# Mutating a minibinder against a Pseudomonadota redoxin

The target is a redoxin from Pseudomonadota.

Target sequence: MDRKSNRQVLCLFATRRIPFQMLKKIRLSFVCLMLGLLMACDYATDEMSNATDSNALAQYQKLAAPGDWLLINYWAEWCPSCVEEIPELNEVHRQAGVSVVAVNYDLAEKSVLDKQATRMGIEYRVIDHDPARDLGYERPMALPTTIVIDPSGKVVKYLFGDQTKASILQTIRSLQNTAFSETD

Starting binder: MREELRRVLLRLFRTGRPIYMKIRGVIVYVEPGFLRIGDRIFYYEDLSEEEADALIREILRRVAQ

Backbone model:
């Protein structure tokens, strides 16, 4: 019996404004109906979560090699810190076990992006769409931002501001240790 | 907009890492104590939620010009 379930039941009563004394007059079969409704809500919630996870995994599989950590880097040419970060991300891209994908904040067409990437020295993959909705995170407002996605397709961290190779790899190692501990 | 910007500024205050934003076509740069909106520079005192609200109002007012 979960105490959070008790709060959910109280929210239902508060939302419908059902007085406590009315519940005393309700027959047992009506109580079973109310319990069924609560289970249906929990079931529907779990179903929605599972559908979101499946969509995120499918999108991860399009962007990363199997087993890789996926980094979605948001950048723009008008963002000096983003440009300064590029050599660090190139070094991360060369690491085994990590896929780096760049999303231009302005979402220019692929041909424009390819020219920009060449000019800026980007060695990692550049895409012409924003994967945020499909991967289940909110498009960042601030640049630079790097979204860290684990090999199961789960968003696990937002790295706000410019990063180095060292800070990124340390973050991944820390997340691996935390995930291992939670699994145990 | 206002809630998103609040989250960004509070993260800036926690991390101390400078950031760039584009709001209604205007480039906004923020670091601790310093704000640039387009070509105009502003200074602000460090790091409270009240300061974040004041910065949000100032940013939104300036980018609407």
């Amino acid at each position: 019996m979960d105490r959070k379930s008790n709060r959910q039941v109280l929210c239902l009563f508060a939302t419908r404004r059902i007085p406590f004394q009315m519940l005393k007059k309700i027959r047992l079969s009506f109580v079973c109906l109310m319990l069924g409704l609560l289970m249906a809500c929990d079931y529907a919630t779990d179903e929605m979560s599972n559908a979101t996870d499946s969509n995120a995994l499918a999108q991860y599989q399009k962007l990363a090699a199997p087993g890789d950590w996926l980094l979605i880097n948001y950048w723009a040419e008008w963002c000096p810190s983003c440009v300064e970060e590029i050599p660090e991300l190139n070094e991360v891209h060369r690491q085994a076990g990590v896929s780096v994908v760049a999303v231009n904040y302005d979402l220019a067409e692929k041909s424009v992006l390819d020219k920009q990437a060449t000019r800026m020295g980007i060695e990692y993959r550049v895409i012409d769409h924003d994967p945020a909705r499909d991967l289940g995170y909110e498009r960042p407002m601030a640049l630079p931002t790097t979204i860290v996605i684990d090999p199961s397709g789960k968003v696990v961290k937002y790295l706000f501001g410019d990063q180095t190779k060292a800070s990124i790899l340390q973050t991944i190692r820390s997340l691996q240790n935390t995930a291992f501990s939670e699994t145990d | 907009m206002r809630e998103e910007l609040r989250r960004v500024l509070l993260r800036l205050f926690r991390t101390g890492r400078p950031i760039y934003m584009k709001i209604r076509g205007v480039i906004v740069y923020v670091e601790p104590g310093f704000l640039r909106i387009g070509d105009r520079i502003f200074y602000y005192e460090d790091l409270s939620e009240e300061e974040a609200d004041a910065l949000i109002r100032e940013i939104l007012r300036r980018v609407a010009q």

All structures and changes in binding described here are computational predictions, with no measurements to confirm them.

## Round 1: L12V

Compared with the starting binder, L12V gives a predicted gain in affinity. Leu12, in the binder's first helix, has no consistent contact with the target, whereas the smaller valine rests against the target's Phe160. The binder's Ile19 also picks up a contact with the target's Leu143.

My reading is that the shorter, branched side chain lets these hydrophobic surfaces settle together more closely. L12V is kept, and this design becomes the reference, the best so far and the basis for the next mutation.

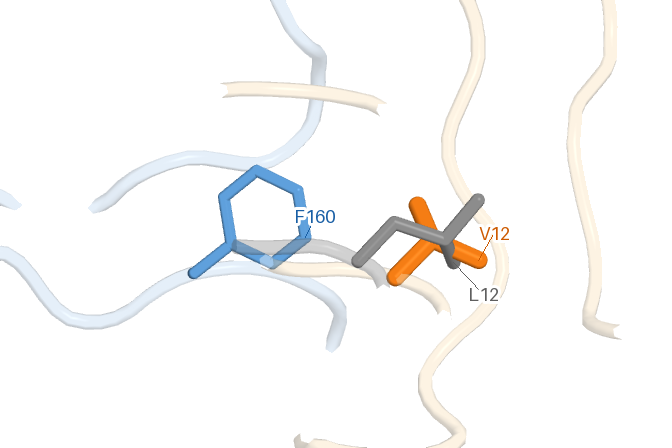
L12V beside the target's Phe160, with the old side chain in gray, the new one in orange and target residues in blue. In every panel, a dashed line is a polar contact in that particular model; a bond that most other predictions lack is treated as absent in the text.

## Round 2: R17T

Versus the reference, R17T is predicted to bind about equally well. Arg17 sits in a binder loop, where it touches the target's Gly161 and makes both a backbone hydrogen bond and a salt bridge with the target's Asp162. Threonine gives up those polar interactions and lies against Phe160 and Gly161. Elsewhere, the binder's Ile19 loses the target's Leu143.

Either the new Phe160 contact offsets the losses, or the arginine's polar interactions are worth little, as is common where water competes for them. The reference keeps Arg17.

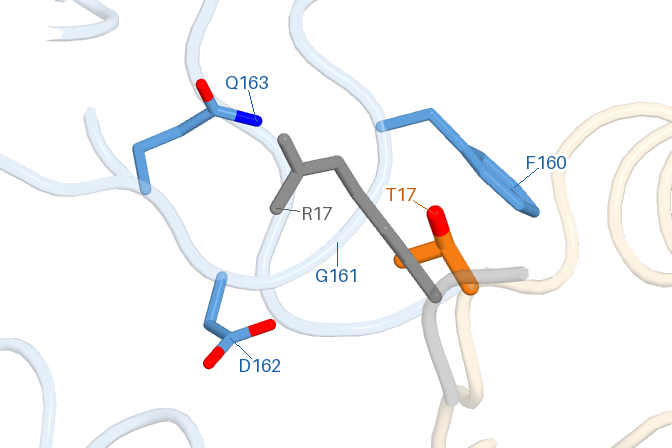
R17T with the target's Phe160, Gly161, Asp162 and Gln163.

## Round 3: E4R+I19V

After E4R+I19V, the binder is predicted to bind tighter. Glu4, in the binder's first helix, touches the target's Met141 but also puts a negative charge near the target's Glu138. Arginine keeps the Met141 contact, forms a salt bridge with Glu138 and hydrogen-bonds to the backbone of the target's Arg139.

On the binder's first strand, shortening Ile19 to valine preserves contacts with the target's Ala142 and Leu143 while dropping Phe160. Turning repulsion into attraction at position 4 is the more obvious explanation, but neither mutation is tested alone. Both go into the reference.

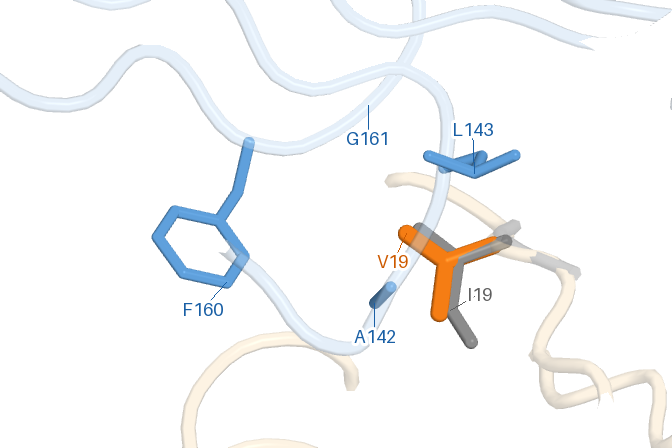
I19V with the target's Ala142, Leu143, Phe160 and Gly161.

## Round 4: V19R

The modelled effect of V19R is to weaken binding greatly. The binder's Val19 sits against the target's Ala142 and Leu143. Arginine loses Leu143, touches Ala142 and Phe160, and hydrogen-bonds to the target's Thr145 and the backbones of Ala142 and Pro144.

Those new bonds look attractive, but they probably cannot repay the cost of pulling a long, charged side chain out of water and into a largely hydrophobic site. Val19 stays.

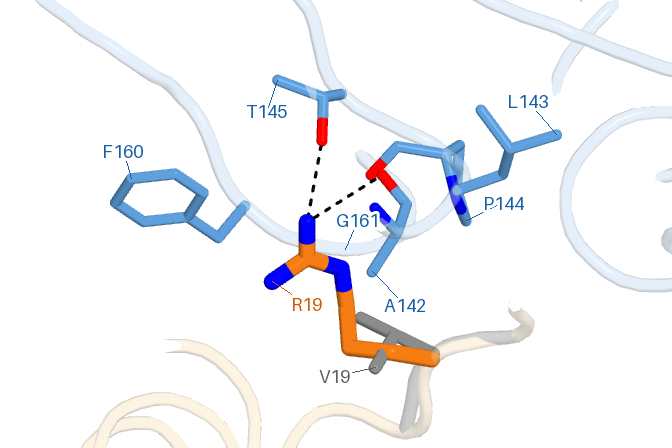
V19R with the target's Ala142, Leu143, Pro144, Thr145, Phe160 and Gly161.

## Round 5: R11Q+T15V

Next is R11Q+T15V, which leaves predicted binding essentially unaffected. Both positions are in the binder's first helix. Glutamine lies against the target's Phe160 as Arg11 does, and Val15 reaches the same ring, where Thr15 has no regular contact.

Replacing threonine's hydroxyl with a methyl group should suit an aromatic neighbour, yet the pair brings no net benefit. Neither mutation is carried forward.

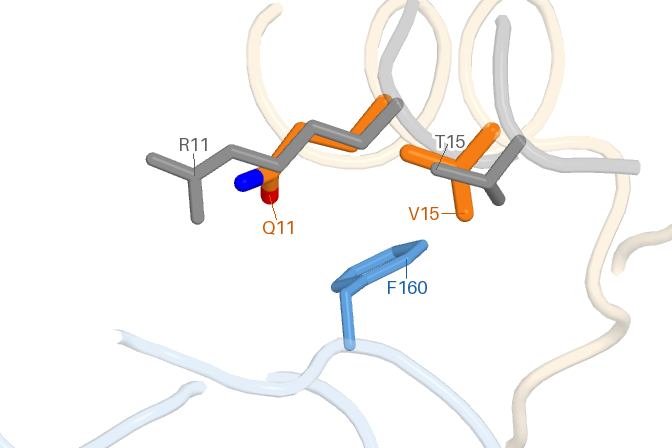
R11Q+T15V around the target's Phe160.

## Round 6: R11Q

With R11Q alone, engagement with the target is expected to remain steady. The binder's residue 11 again touches the target's Phe160 whether it is arginine or glutamine.

This suggests that the positive charge is dispensable and that a flexible side chain with a few methylene groups is enough. It also implies that T15V adds little in the previous round. The reference is unchanged.

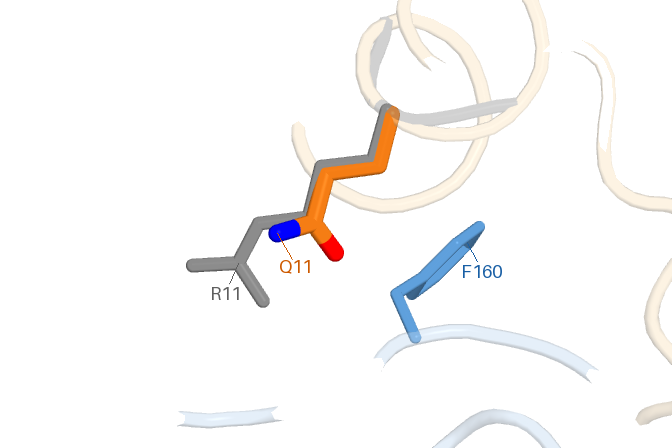
R11Q next to the target's Phe160.

## Round 7: R11Y

For R11Y, the prediction is a large loss in affinity. Tyrosine keeps arginine's contact with the target's Phe160 and adds a hydrogen bond to that residue's backbone. However, the binder moves on the target: its Val19 comes away from the target's Leu143, and its Tyr20 from the target's Trp78.

A rigid ring apparently cannot adapt here as arginine and glutamine can, so a local gain may come at the expense of the first strand's fit. Arg11 is retained.

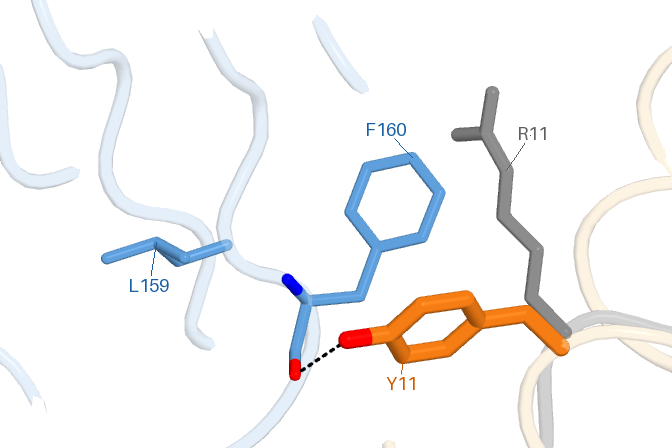
R11Y with the target's Leu159 and Phe160.

## Round 8: T15V+F34L

Against the reference, T15V+F34L binds about as well in the model. Valine at binder position 15 once more gains a contact with the target's Phe160 that threonine lacks. Position 34, on the binder's third strand, has no lasting target contact as either phenylalanine or leucine.

As in round 5, putting Val15 against this ring comes with no clear improvement, perhaps because the contact is peripheral. The pair is set aside.

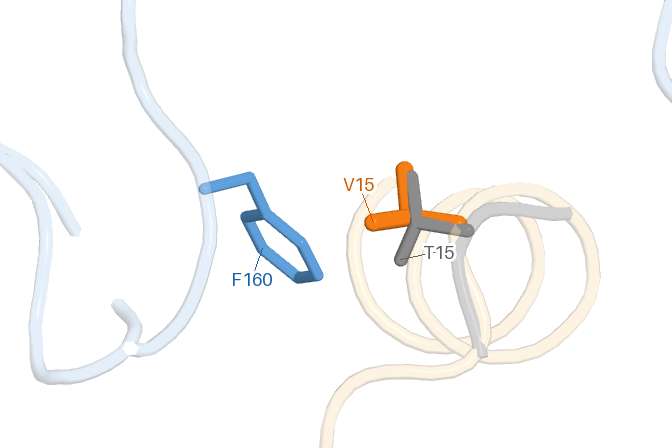
T15V beside the target's Phe160, with the old binder superimposed on the new pose.

## Round 9: R17S

After R17S, the binder is expected to bind much as before. The binder's Arg17 touches the target's Gly161 and hydrogen-bonds to the backbone of Asp162, while serine only grazes Phe160 and Gly161.

Since both serine and threonine can stand in for arginine, this loop position probably contributes little to holding the complex together. Arg17 remains in the reference.

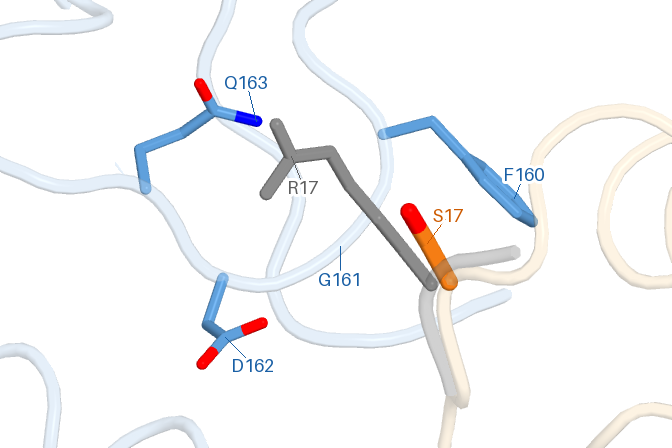
R17S with the target's Phe160, Gly161, Asp162 and Gln163.

## Round 10: Y20I+R24P

Y20I+R24P is predicted to weaken binding severely. Tyr20, on the binder's first strand, lies across the target's Trp78, Cys79 and Pro80 and makes a backbone-to-backbone hydrogen bond with the target's Leu143. Isoleucine keeps everything except Pro80. Binder loop position 24 makes no sustained target contact before or after.

The binder's Val8 also loses the target's Met141, and its Ile27 loses Trp78. Isoleucine may be too small to cover the patch under the tyrosine ring, though proline could equally be distorting the loop. Both mutations are dropped.

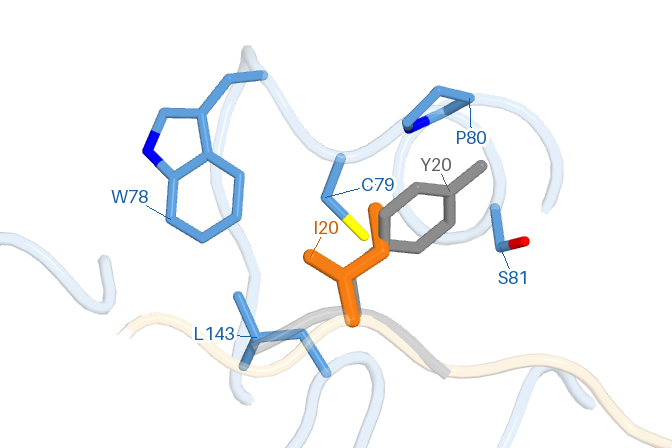
Y20I with the target's Trp78, Cys79, Pro80, Ser81 and Leu143.

## Round 11: Y20V+K22Y

With Y20V+K22Y, computed binding is greatly diminished. Valine at binder position 20 keeps the target's Trp78 and Cys79 and the backbone bond to Leu143, but falls short of Pro80. Further along the strand, the binder's Lys22 lies against Trp78 and forms a salt bridge with the target's Asp106. Tyrosine preserves only the Trp78 contact.

Either loss could be responsible, and the backbone hydrogen bond does not seem sufficient to compensate. The reference stands.

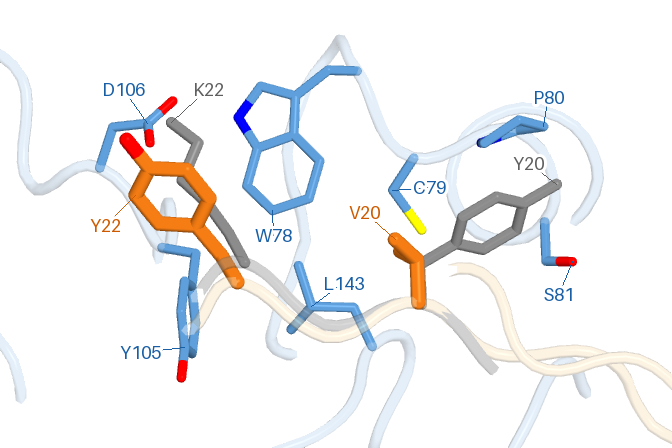
Y20V+K22Y with the target's Trp78, Cys79, Pro80, Ser81, Tyr105, Asp106 and Leu143.

## Round 12: V19F+K22R

The V19F+K22R variant's engagement with the target is predicted to fade sharply. Arginine at binder position 22 reproduces lysine's contact with the target's Trp78 and its salt bridge to Asp106. Phenylalanine at position 19 keeps the target's Ala142 but trades Leu143 for Phe160 and Gly161.

I suspect the phenylalanine, because V19R also adds bulk and loses Leu143, although this pair does not isolate it. The site seems to care about size as well as hydrophobicity. Neither mutation is kept.

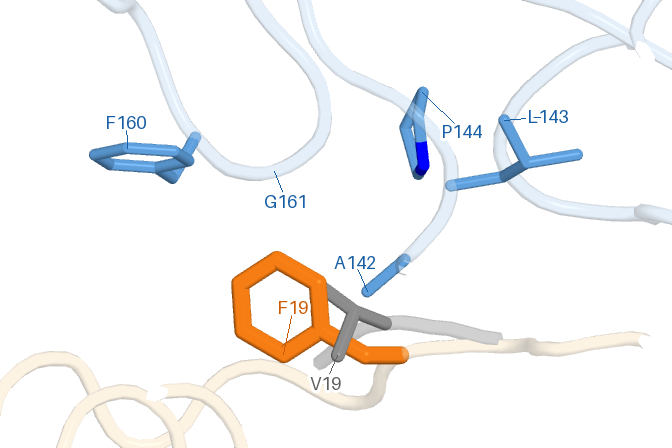
V19F with the target's Ala142, Leu143, Pro144, Phe160 and Gly161.

## Round 13: M21T+K22F

M21T+K22F shows a large predicted loss in affinity. In the reference, the binder's Met21 lies against the target's Met141 and Ala142, while its neighbour Lys22 engages the target's Trp78 and Asp106. The variant cannot be placed reliably on the target, so its contacts are unknown.

Threonine lacks methionine's hydrophobic reach, and phenylalanine cannot form a salt bridge. Changing both may undermine the first strand's grip. The pair is discarded.

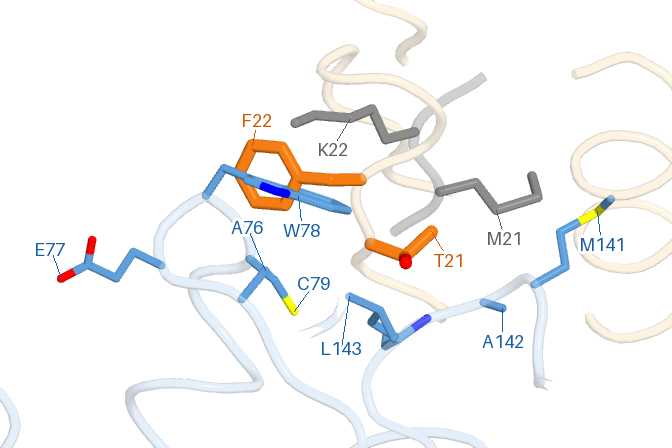
M21T+K22F overlaid on the earlier design's pose, with target residues including Trp78, Met141, Ala142 and Leu143.

## Round 14: L5D+R17D

Relative to the reference, L5D+R17D binds far worse in the prediction. Aspartate at binder position 5 still meets the target's Met141, but presents a charge where leucine offers a hydrophobic surface. Asp17 loses arginine's hydrogen bond to the backbone of the target's Asp162 and only brushes Gly161.

The binder also changes position. Its Met1 leaves the target's Met141, Arg4 loses the bond to the target's Arg139 backbone, and Arg7 loses its salt bridge with the target's Glu138. These losses cluster near position 5, which points toward L5D, though Asp17 may also be repelled by Asp162. Neither is adopted.

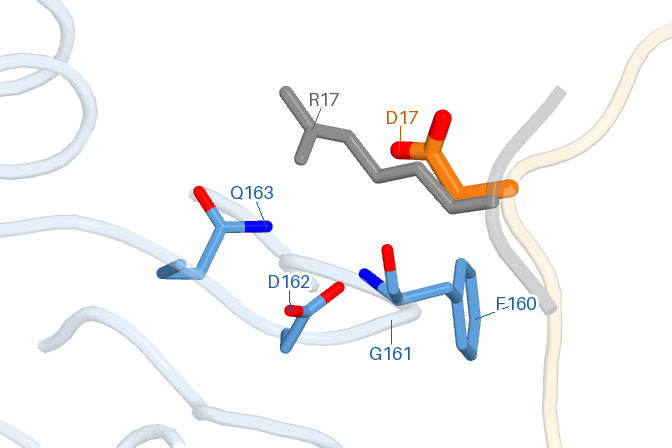
R17D with the target's Phe160, Gly161, Asp162 and Gln163.

## Round 15: F34L+L47Y

After F34L+L47Y, modelled binding is tighter. Neither position 34, on the binder's third strand, nor position 47, in a binder loop, contacts the target consistently before or after the change. The binder nevertheless settles differently, bringing its Val8 and Arg17 against the target's Phe160.

Direct contacts at the mutated positions do not explain this, so the effect may pass through the binder's own fold. F34L also appears in the neutral pair of round 8, which hints at a role for L47Y without establishing it. Both mutations join the reference.

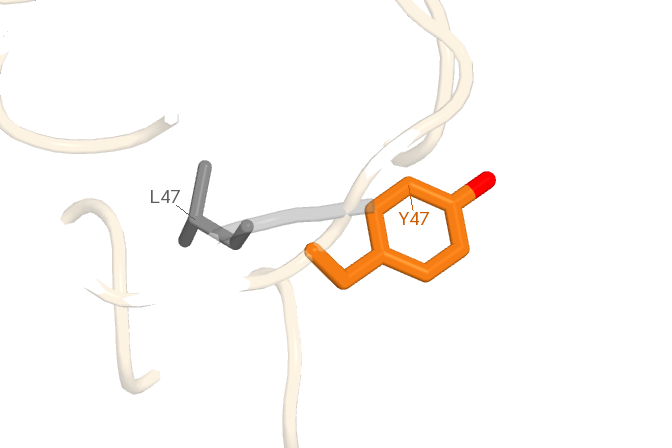
L47Y with the old binder superimposed on the new pose and no target residue near enough to draw.

## Round 16: Y20V+I27Y

The computed effect of Y20V+I27Y is much weaker binding. In the reference, the binder's Tyr20 covers the target's Trp78, Cys79 and Pro80, and Ile27 on the binder's second strand also touches Trp78. The variant yields no trustworthy bound arrangement.

Valine presumably covers less of this patch, as in round 11, and a tyrosine at position 27 might crowd the tryptophan. Their effects cannot be separated, and the reference keeps both original residues.

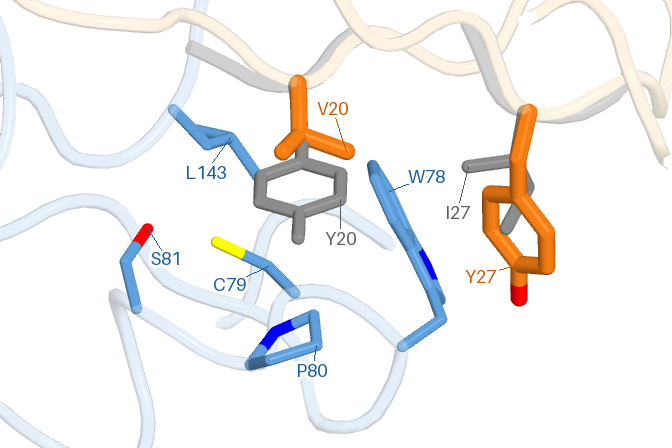
Y20V+I27Y overlaid on the earlier design's pose, with the target's Trp78, Cys79, Pro80, Ser81 and Leu143.

## Round 17: R4W+Y20K

Here the mutations are R4W+Y20K, and predicted binding is drastically diminished. The model finds no dependable placement for this variant, so any explanation rests on the reference's contacts.

Tryptophan cannot reproduce the salt bridge between the binder's Arg4 and the target's Glu138. Lysine replaces the broad ring of the binder's Tyr20 with a flexible, charged chain, probably a poor match for the target's Trp78, Cys79 and Pro80. Neither mutation is carried forward.

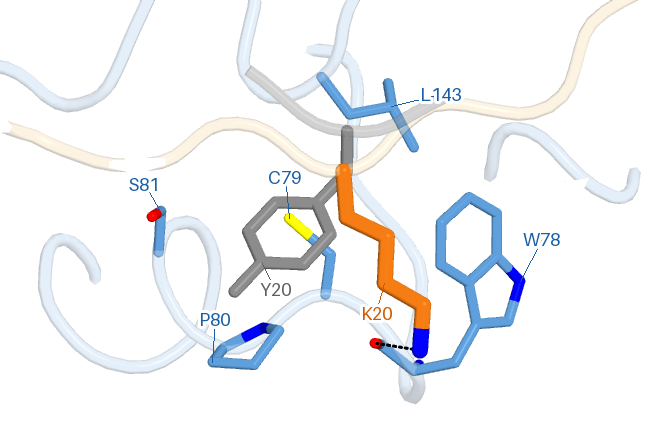
Y20K with the target's Trp78, Cys79, Pro80, Ser81 and Leu143.

## The final design

The best design overall is the reference from round 15, carrying E4R+L12V+I19V+F34L+L47Y. It is predicted to bind far better than the starting binder, and its interface is modelled with confidence.

Final binder: MRERLRRVLLRVFRTGRPVYMKIRGVIVYVEPGLLRIGDRIFYYEDYSEEEADALIREILRRVAQ

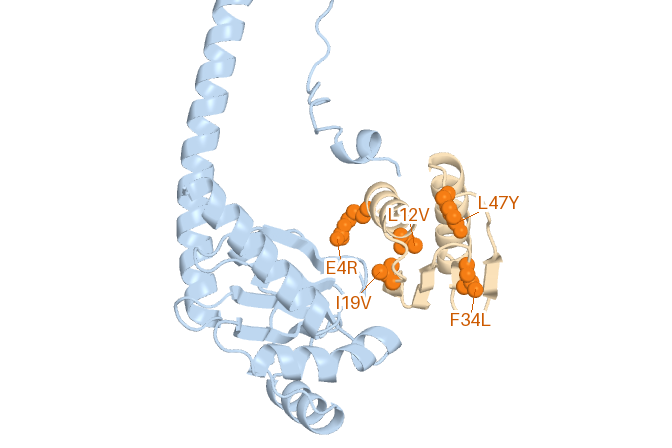
The final complex, with the target in pale blue, the binder in pale orange and the side chains that differ from the start as orange spheres.

## What this target wants from a binder

The predictions favor compact hydrophobic side chains around the target's Met141, Ala142, Leu143 and Phe160. The binder supplies Leu5, Val8, Val12 and Val19, with the longer Met21 reaching Met141 and Ala142. Position 19 does best small and branched. Position 11, which as arginine also hydrogen-bonds to the target's Tyr158 backbone in the final design, appears to need flexibility more than charge.

At the target's Trp78, Cys79 and Pro80, the favored arrangement is the binder's Tyr20, with its backbone bonded to the target's Leu143 and with Lys22 and Ile27 also against Trp78. Every variant replacing Tyr20 fares far worse, although each carries a second mutation.

Positive charge is favored opposite the target's acidic residues, with Arg4 and Arg7 facing Glu138 and Lys22 facing Asp106. Binder positions 15 and 17 are more forgiving, accepting valine and small polar residues respectively, and positions away from the interface may help indirectly.

The predictions argue against long or bulky residues at position 19 and tyrosine at position 11. Less certainly, they disfavor acidic residues at positions 4, 5 and 17 and aromatic replacements for Lys22. An added hydrogen bond is a poor trade in these models when the surrounding hydrophobic fit is lost.